Designing an antibody against an Alteromonas plasmid stabilization protein

A lysine near the start of a helix stands out on this Alteromonas plasmid stabilization protein, at the point where loops from both chains of the starting antibody Fv converge. Along the same helix, charged side chains mingle with hydrophobic ones. The structures and binding effects described here are all a model's predictions, and none has been measured.

The target sequence is: MSNLTSYLLSKDAENDIREVVRYTLKNWGEKQVKLYRSALRNQFDKIGTNEVVCKYYSKTLPSVKFTIVKEHFIFYISPPNEKPIIIAVLHKSRDMVRHLSSRSKGTLY

The starting design is: VH: EVQLVESGGGLVQPGGSLRLSCAASGFLLELYVIHWVRQSPGKGLEWVARIGTIMDVIRYADSVKGRFTISADTSKNTAYLQMNSLRAEDTAIYYCSREGGSYTLGLAYWGQGTLVTVSS VL: DIQMTQSPILLSASVGDRVTITCRASQDISNILAWYQQRTNGSPRLLIYSASTLQSGVPSRFSGSRSGTDFTLTISSLQPEDIADYYCQQNFTLLSTFGAGTKVEIK

Predicted starting complex, target first:
Amino acid sequence: MSNLTSYLLSKDAENDIREVVRYTLKNWGEKQVKLYRSALRNQFDKIGTNEVVCKYYSKTLPSVKFTIVKEHFIFYISPPNEKPIIIAVLHKSRDMVRHLSSRSKGTLY
Amino acid sequence: EVQLVESGGGLVQPGGSLRLSCAASGFLLELYVIHWVRQSPGKGLEWVARIGTIMDVIRYADSVKGRFTISADTSKNTAYLQMNSLRAEDTAIYYCSREGGSYTLGLAYWGQGTLVTVSS
Amino acid sequence: DIQMTQSPILLSASVGDRVTITCRASQDISNILAWYQQRTNGSPRLLIYSASTLQSGVPSRFSGSRSGTDFTLTISSLQPEDIADYYCQQNFTLLSTFGAGTKVEIK
Repeated sequence: MSNLTSYLLSKDAENDIREVVRYTLKNWGEKQVKLYRSALRNQFDKIGTNEVVCKYYSKTLPSVKFTIVKEHFIFYISPPNEKPIIIAVLHKSRDMVRHLSSRSKGTLY
Repeated sequence: EVQLVESGGGLVQPGGSLRLSCAASGFLLELYVIHWVRQSPGKGLEWVARIGTIMDVIRYADSVKGRFTISADTSKNTAYLQMNSLRAEDTAIYYCSREGGSYTLGLAYWGQGTLVTVSS
Repeated sequence: DIQMTQSPILLSASVGDRVTITCRASQDISNILAWYQQRTNGSPRLLIYSASTLQSGVPSRFSGSRSGTDFTLTISSLQPEDIADYYCQQNFTLLSTFGAGTKVEIK
């Protein structure tokens, strides 16, 4: 059965993860890719079950929460009575406000 | 060079099953989103399904949900469309396509298609 | 589901004409709209993505624009090789959808 998760993943977040995997594969190999994907999936599941200690990111984006895995921030929103939506997975060195503000919130079920 | 080659089309009875393959070369299938798109004779394009293997993000058009299954074997660099409970309206050329790359959501690469005919 | 309403269904024009094809999305899709060309017996070819970005290798006479949920493909000077069917596609949601298509022919 496909895609029975406790969370939703936006198109932008899926692309972010793909870039993380490409970079990790190029620089660290397949073993590290597997570890990183597993770590991301575990954290997404925790977001989906409301098991993370979250922080709110910015007054300019008041609904955006985040948590951290390794060198990346995971950004998400939690609509009332709906699955949380992962909207970004961005490296710690990036300008988070600019990247998040320019983003499409593309996944709508 | 990026290539997608569909195969497995043919003639099948209503209620039958068929498995389509989309063999990818020139890129690692696991790093891209693959779509199936079909086109009935003389008709327009209809989106069927998508798979992103990084996080196993799979979706189906309502017209095929519950009957079709998209999958991928990354060791063979090949995507599949398992079609069950086939109906006459599933008769079409089936294309596989790949999204363009990082943050490019257009379908930039297409195979030549494989014909599926559902007829008694 | 997001419906993509494409018009016209059939467009007859002369070589050199400026032609315009439109798509309207039933809800906001940001700029996540693509245009495709399909010649007789050919596979679809991506022309425009992100509403207005020209795909590599596509002639500059093709352009795209957006106003809200209304999207436009323009061919500034129709050429004989532009005889084809044209489709818009939203890929904003995970349930992607195409417009019904526009046949472009030379009169």

HC and LC mark the antibody's heavy and light chain residues, numbered sequentially along each chain. Residues without either tag belong to the target, including that lysine, K11. Each candidate is compared with the parent sequence, the best design up to that point.

Q: HC S102, in CDR-H3, lies against the target's E19 and hydrogen bonds to E19 and R22. I'm worried that S to F at position 102 might wreck binding. Should I be?

A: Yes, binding is predicted to worsen greatly. The candidate has no reliable pose. Phenylalanine lacks serine's hydroxyl, and its bulky ring probably fits badly between these charged side chains.

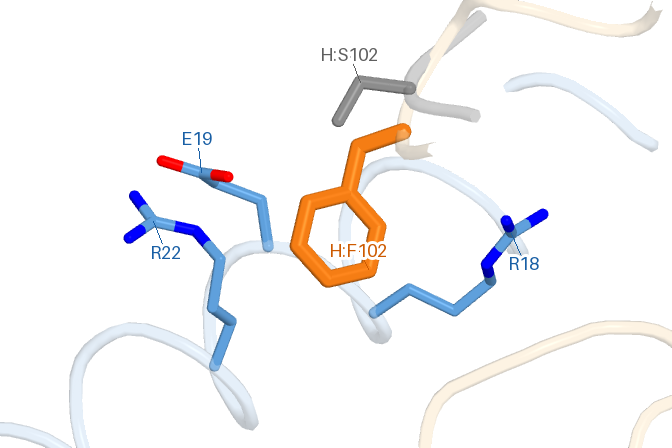
S to F at HC position 102 beside target R18, E19 and R22, with the old side chain gray, the new one orange and the target's residues blue. In every panel, a dashed line is a polar contact in that particular model; a bond that most other predictions lack is treated as absent in the text.

Q: HC I54, in CDR-H2, rests on I17, R18 and V21, and its backbone hydrogen bonds to R37. Where does I to L at position 54 belong: stronger binder, weaker binder or no change?

A: No change is predicted. Leucine keeps those contacts, leans on R37 and adds a backbone hydrogen bond to R41. This partly hydrophobic patch seems to accept either shape at this size.

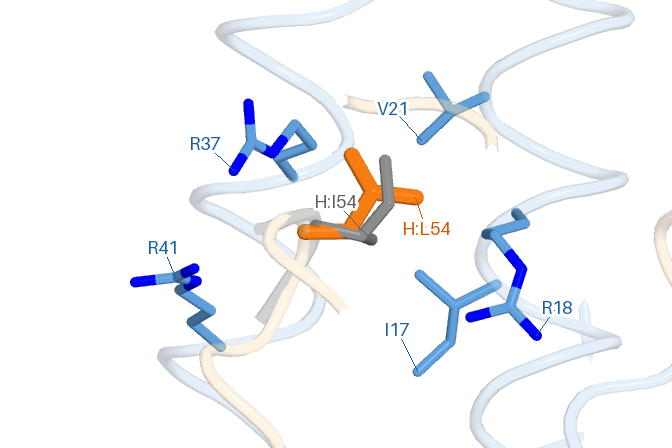
I to L at HC position 54, with target I17, R18, V21, R37 and R41.

Q: Does I to Y at HC position 54, replacing the same isoleucine against I17, R18 and V21, compromise binding?

A: Yes, predicted binding is weaker, and the complex cannot be placed with confidence. Since leucine is tolerated, the likely trouble is the larger, more rigid ring.

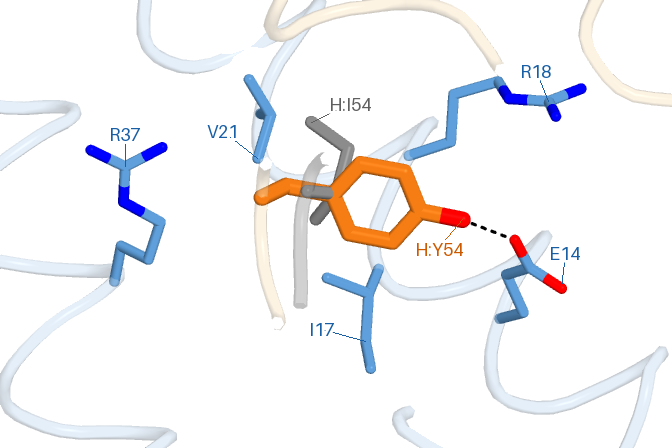
I to Y at HC position 54, with target I17, R18, V21 and R37.

Q: HC L31, in CDR-H1, sits against V21 and R22, with backbone hydrogen bonds to R18 and R22. Would a candidate with L to D at position 31 outcompete the parent sequence?

A: No, it is expected to lose by a wide margin, and no convincing pose emerges. An acid might seem suited to nearby arginines, but leucine's cover over V21 and the hydrocarbon stem of R22 probably matters more.

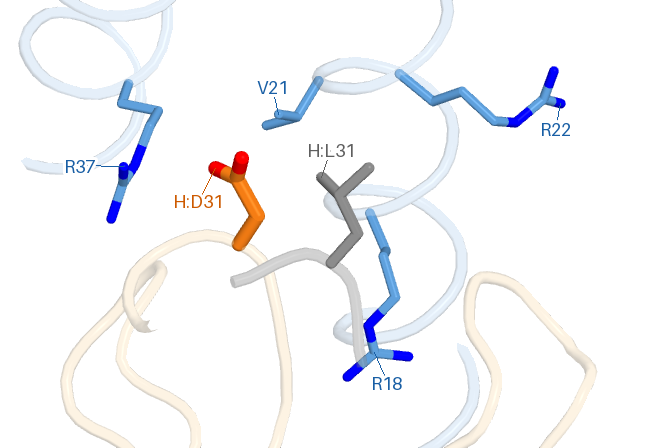
L to D at HC position 31, with target R18, V21, R22 and R37.

Q: Next door, HC Y32 touches R22 and hydrogen bonds to it. Is it true that Y to F at position 32 would impair recognition?

A: True, predicted recognition suffers, and the pose becomes uncertain. Only the hydroxyl is removed, which suggests that this polar group helps hold R22 in the starting design.

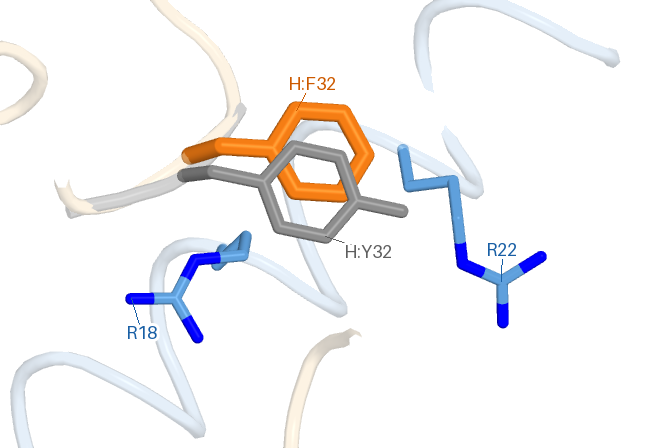
Y to F at HC position 32, with target R18 and R22.

Q: Back at HC I54, which nestles against I17, R18 and V21, should I worry that I to W at position 54 might ruin binding?

A: Yes, the prediction is for much weaker binding, with no dependable pose. Tryptophan is bigger than tyrosine and fares worse, as would be expected if space here is limited.

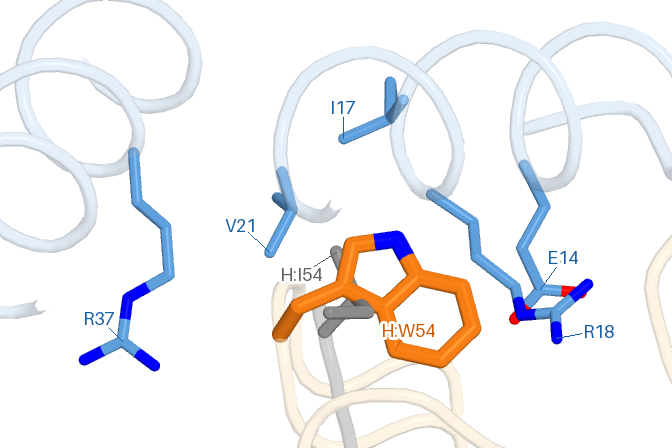
I to W at HC position 54, with target I17, R18, V21 and R37.

Q: HC T53, in CDR-H2, meets the target through a backbone hydrogen bond to R37. Does T to E at position 53 give a stronger binder, a weaker one or no change?

A: A far weaker binder is predicted, without a trustworthy pose. The contacts do not explain this, since glutamate could make the same backbone bond. Threonine may help shape the loop.

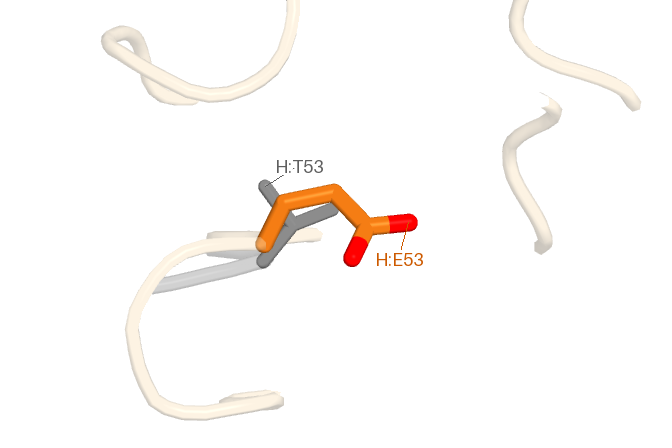
T to E at HC position 53, with no target residue close enough to be drawn.

Q: HC Y103, in CDR-H3, lies along N15 and E19 and hydrogen bonds to D16. Does Y to P at position 103 compromise binding?

A: Yes, modelled binding declines and the binding mode is left unclear. Proline removes both ring and hydroxyl while constraining the backbone, and any of these could contribute.

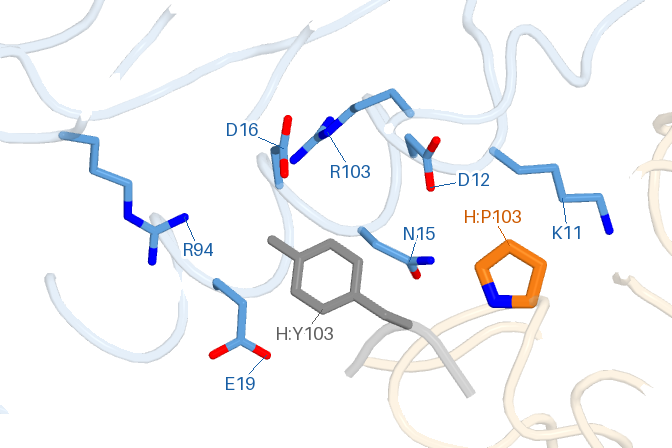
Y to P at HC position 103, with the candidate laid onto the parent sequence's pose near target N15, D16 and E19.

Q: LC I32, in CDR-L1, has no consistent contact with the target. Would I to V at position 32 let the candidate outcompete the parent sequence?

A: Plausibly not; the predictions look evenly matched. Valine makes no lasting contact either, so trimming a carbon here probably goes unnoticed.

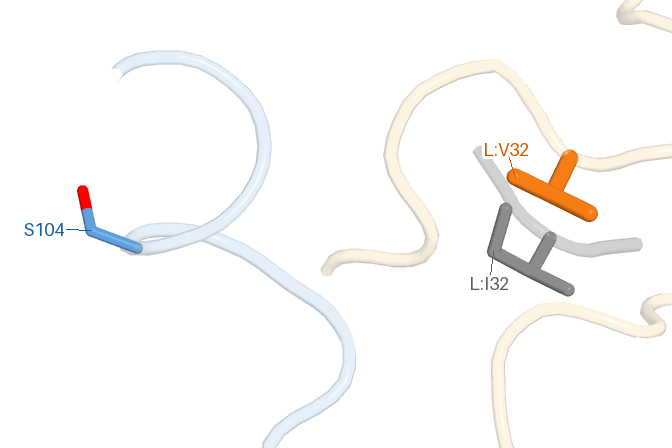
I to V at LC position 32, with target S104.

Q: HC L105, in CDR-H3, rests against K11. True or false: L to E at position 105 would impair recognition?

A: False; recognition is predicted to improve, and this candidate becomes the parent sequence. The glutamate itself has no stable target contact, but its neighbors shift. HC Y103 now lies against K11 and hydrogen bonds to D12, and the backbone of HC G101 bonds to R18. Meanwhile HC S102 lets go of E19, and HC L31 loses its backbone bond to R22. The benefit seems indirect, perhaps from CDR-H3 settling differently.

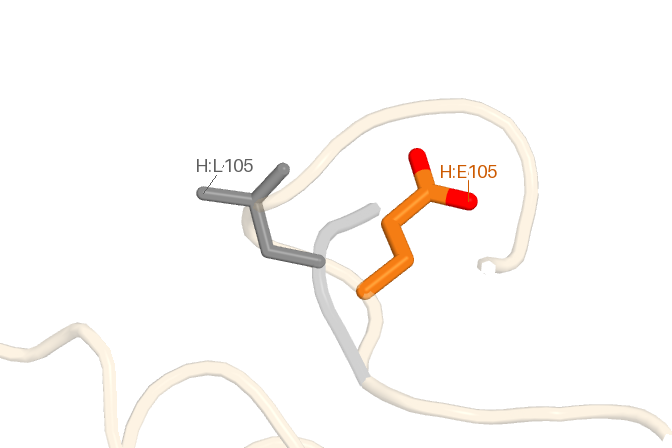
L to E at HC position 105, with the earlier binder laid onto the candidate's pose and no target residue close enough to be drawn.

Q: HC G101 now offers just that backbone hydrogen bond to R18. I'm worried that G to R at position 101 might wreck binding. Should I be?

A: No, it is predicted to enhance binding, and the change joins HC E105 in the parent sequence. The arginine forms a salt bridge with E19 and lies against R22, an attraction and packing that apparently outweigh the like charge of R22. HC L31 regains its bond to R22, HC I54 trades contact with I17 for R37, and LC F92 leaves G106.

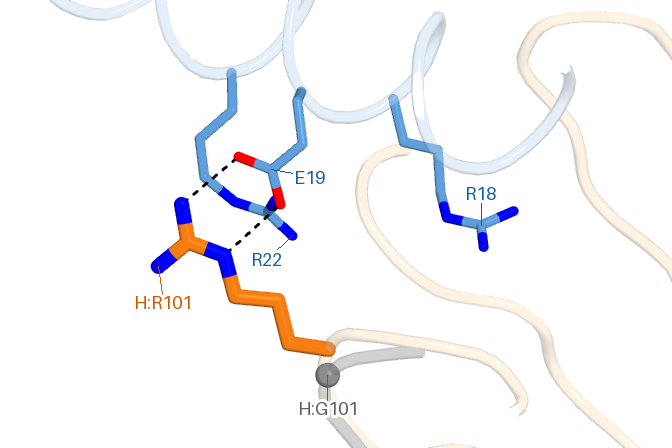
G to R at HC position 101, with target R18, E19 and R22.

Q: LC L94, in CDR-L3, touches K11 and Y109 at this stage. Which bin takes L to Y at position 94: stronger, weaker or unchanged?

A: Stronger, by prediction, so the change is carried forward. Tyrosine packs against S10, K11 and Y109, hydrogen bonds to the backbone of L9, S10 and K11, and pairs backbone to backbone with Y109. Its broad ring probably fills the space between the target's loops better. Elsewhere, LC F92 returns to G106, HC I54 shifts back from R37 to I17, HC L31 slips off V21, and HC E30 nears the target's like-charged E30.

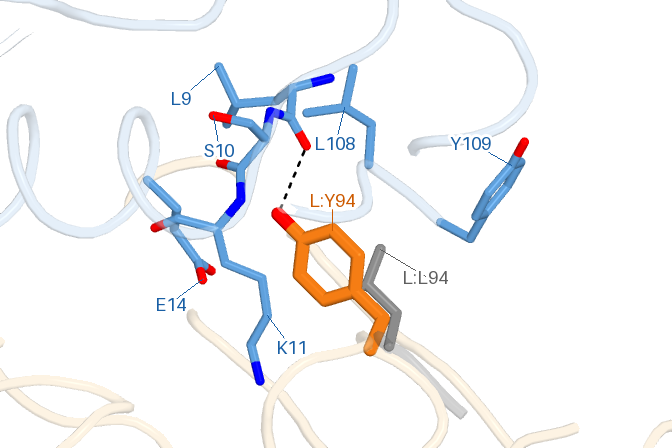
L to Y at LC position 94, with target L9, S10, K11, L108 and Y109.

Q: HC M55, in CDR-H2, is tucked among L9, I17, R41 and F44. Does M to Q at position 55 compromise binding?

A: No, predicted binding roughly matches the parent sequence, which keeps methionine. Glutamine still touches L9 and I17, loses F44, and hydrogen bonds to R41 instead of packing against it. The polar gain may offset the lost hydrophobic contact.

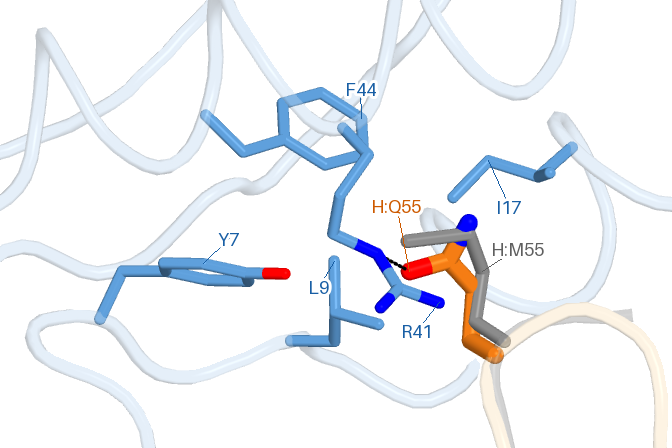
M to Q at HC position 55, with target L9, I17, R41 and F44.

Q: LC N91, in CDR-L3, hydrogen bonds to K11 through side chain and backbone. Would N to D at position 91 outcompete the parent sequence?

A: Plausibly not; they are computed to be about level, and asparagine stays. Aspartate keeps the backbone bond and forms a salt bridge with K11. The cost of stripping water from a charged group may cancel the extra attraction.

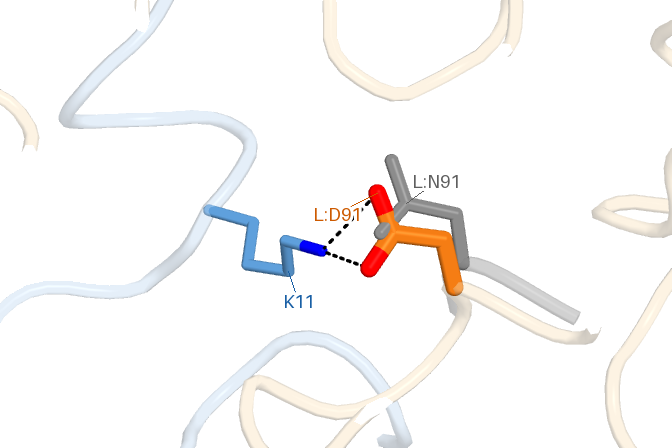
N to D at LC position 91, with target K11.

Q: By now HC Y32 only grazes R18 and R22. Is it true that Y to K at position 32 would impair recognition?

A: True, predicted recognition weakens. Lysine just brushes R18, while HC L31 loses its backbone bond to R22 and HC R101 loses its hold on E19 and R22. Positive charge is probably unwelcome among these arginines. Since neutral phenylalanine also fell short earlier, tyrosine may additionally help organize this corner.

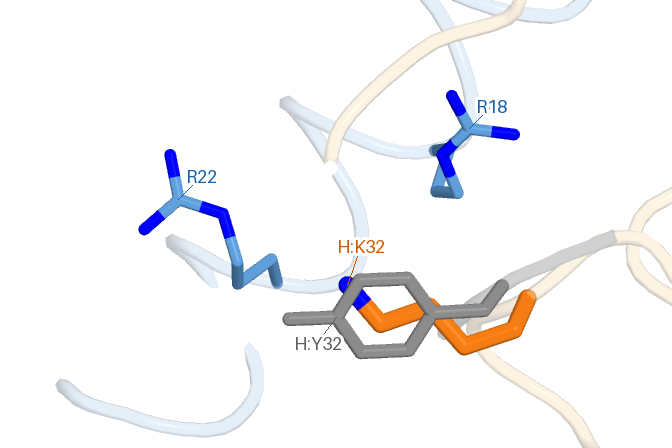
Y to K at HC position 32, with target R18 and R22.

Q: LC Y94 packs against S10, K11 and Y109 and hydrogen bonds to the target's backbone. Should I fear that Y to F at position 94 might spoil binding?

A: No, it seems to leave predicted binding alone, and tyrosine is retained. Phenylalanine loses the hydrogen bonds but keeps the packing and reaches L108, while HC I54 loses its backbone bond to R37. The ring, more than the hydroxyl, likely explains the advantage over leucine.

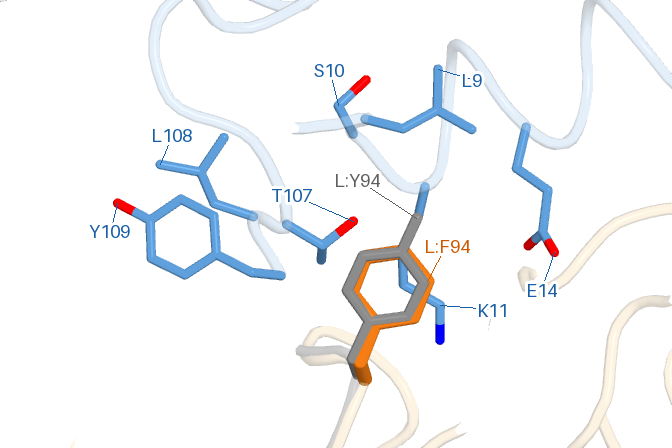
Y to F at LC position 94, with target S10, K11, L108 and Y109.

Q: HC V57, in CDR-H2, leans on E14. How should V to N at position 57 be sorted: stronger, weaker or no change?

A: No change is expected, so valine remains. Asparagine keeps the contact and adds a hydrogen bond to E14, and HC L31 touches V21 again. The new bond may simply replace one with water.

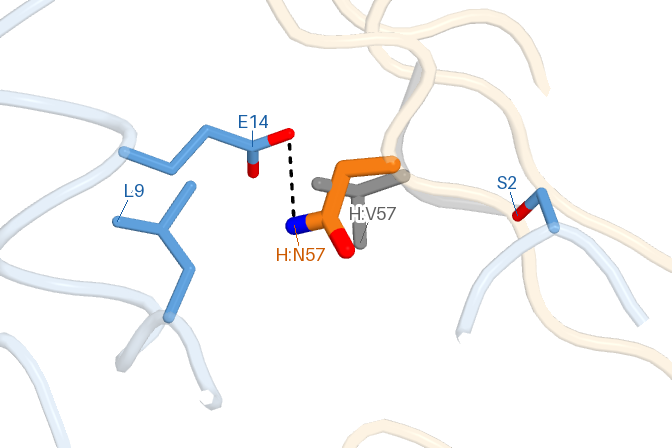
V to N at HC position 57, with target S2, L9 and E14.

Q: HC Y103 now rests on K11 and D12 and hydrogen bonds to D12. Does Y to W at position 103 compromise binding?

A: No, it is predicted to match the parent sequence, which stays in place. Tryptophan preserves those interactions and adds packing and a backbone hydrogen bond with N15. Either ring can donate a hydrogen bond, which may be why they serve about equally.

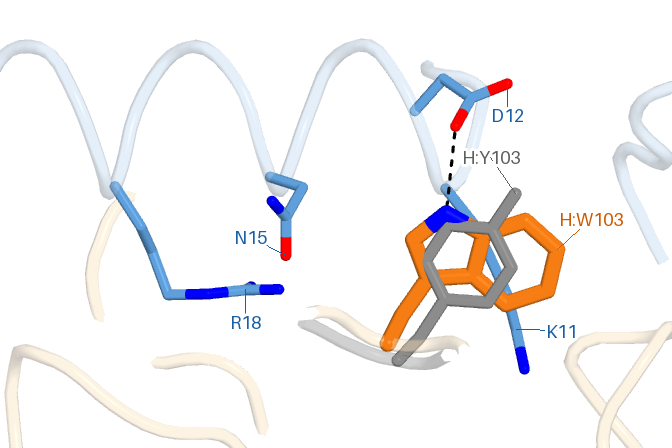
Y to W at HC position 103, with target K11, D12, N15 and R18.

The best design overall carries L to E at HC position 105, G to R at HC position 101 and L to Y at LC position 94. It is predicted to bind far better than the starting design, with a confidently modelled interface.

Its sequence is: VH: EVQLVESGGGLVQPGGSLRLSCAASGFLLELYVIHWVRQSPGKGLEWVARIGTIMDVIRYADSVKGRFTISADTSKNTAYLQMNSLRAEDTAIYYCSREGRSYTEGLAYWGQGTLVTVSS VL: DIQMTQSPILLSASVGDRVTITCRASQDISNILAWYQQRTNGSPRLLIYSASTLQSGVPSRFSGSRSGTDFTLTISSLQPEDIADYYCQQNFTYLSTFGAGTKVEIK

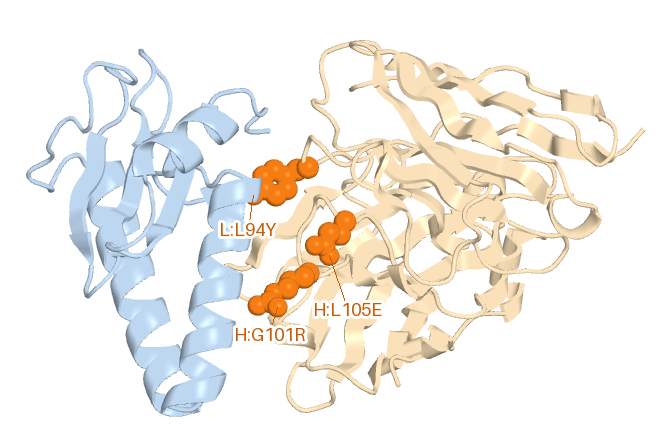
The whole final complex, with the target pale blue, the binder pale orange and the side chains that differ from the start as orange spheres.

For this target, the predictions favor surrounding K11 with an aromatic ring at LC 94, asparagine or aspartate at LC 91, and tyrosine or tryptophan at HC 103, which also bonds to D12. They favor arginine at HC 101 to pair with E19, and glutamate over leucine at HC 105, apparently for an indirect effect.

Toward I17 and V21, they favor isoleucine or leucine at HC 54, with leucine at HC 31 and tyrosine at HC 32 beside R22. HC 55 accepts methionine or glutamine against L9 and I17. HC 57 accepts valine or asparagine beside E14, which also forms a salt bridge with the untested HC R50.

The predictions disfavor large rings at HC 54, phenylalanine at HC 102, proline at HC 103, and phenylalanine or lysine at HC 32. They also count against aspartate at HC 31 and glutamate at HC 53, despite the arginines nearby. On this highly charged surface, they reward an added hydrogen bond or salt bridge only sometimes, and appear to care at least as much about fit.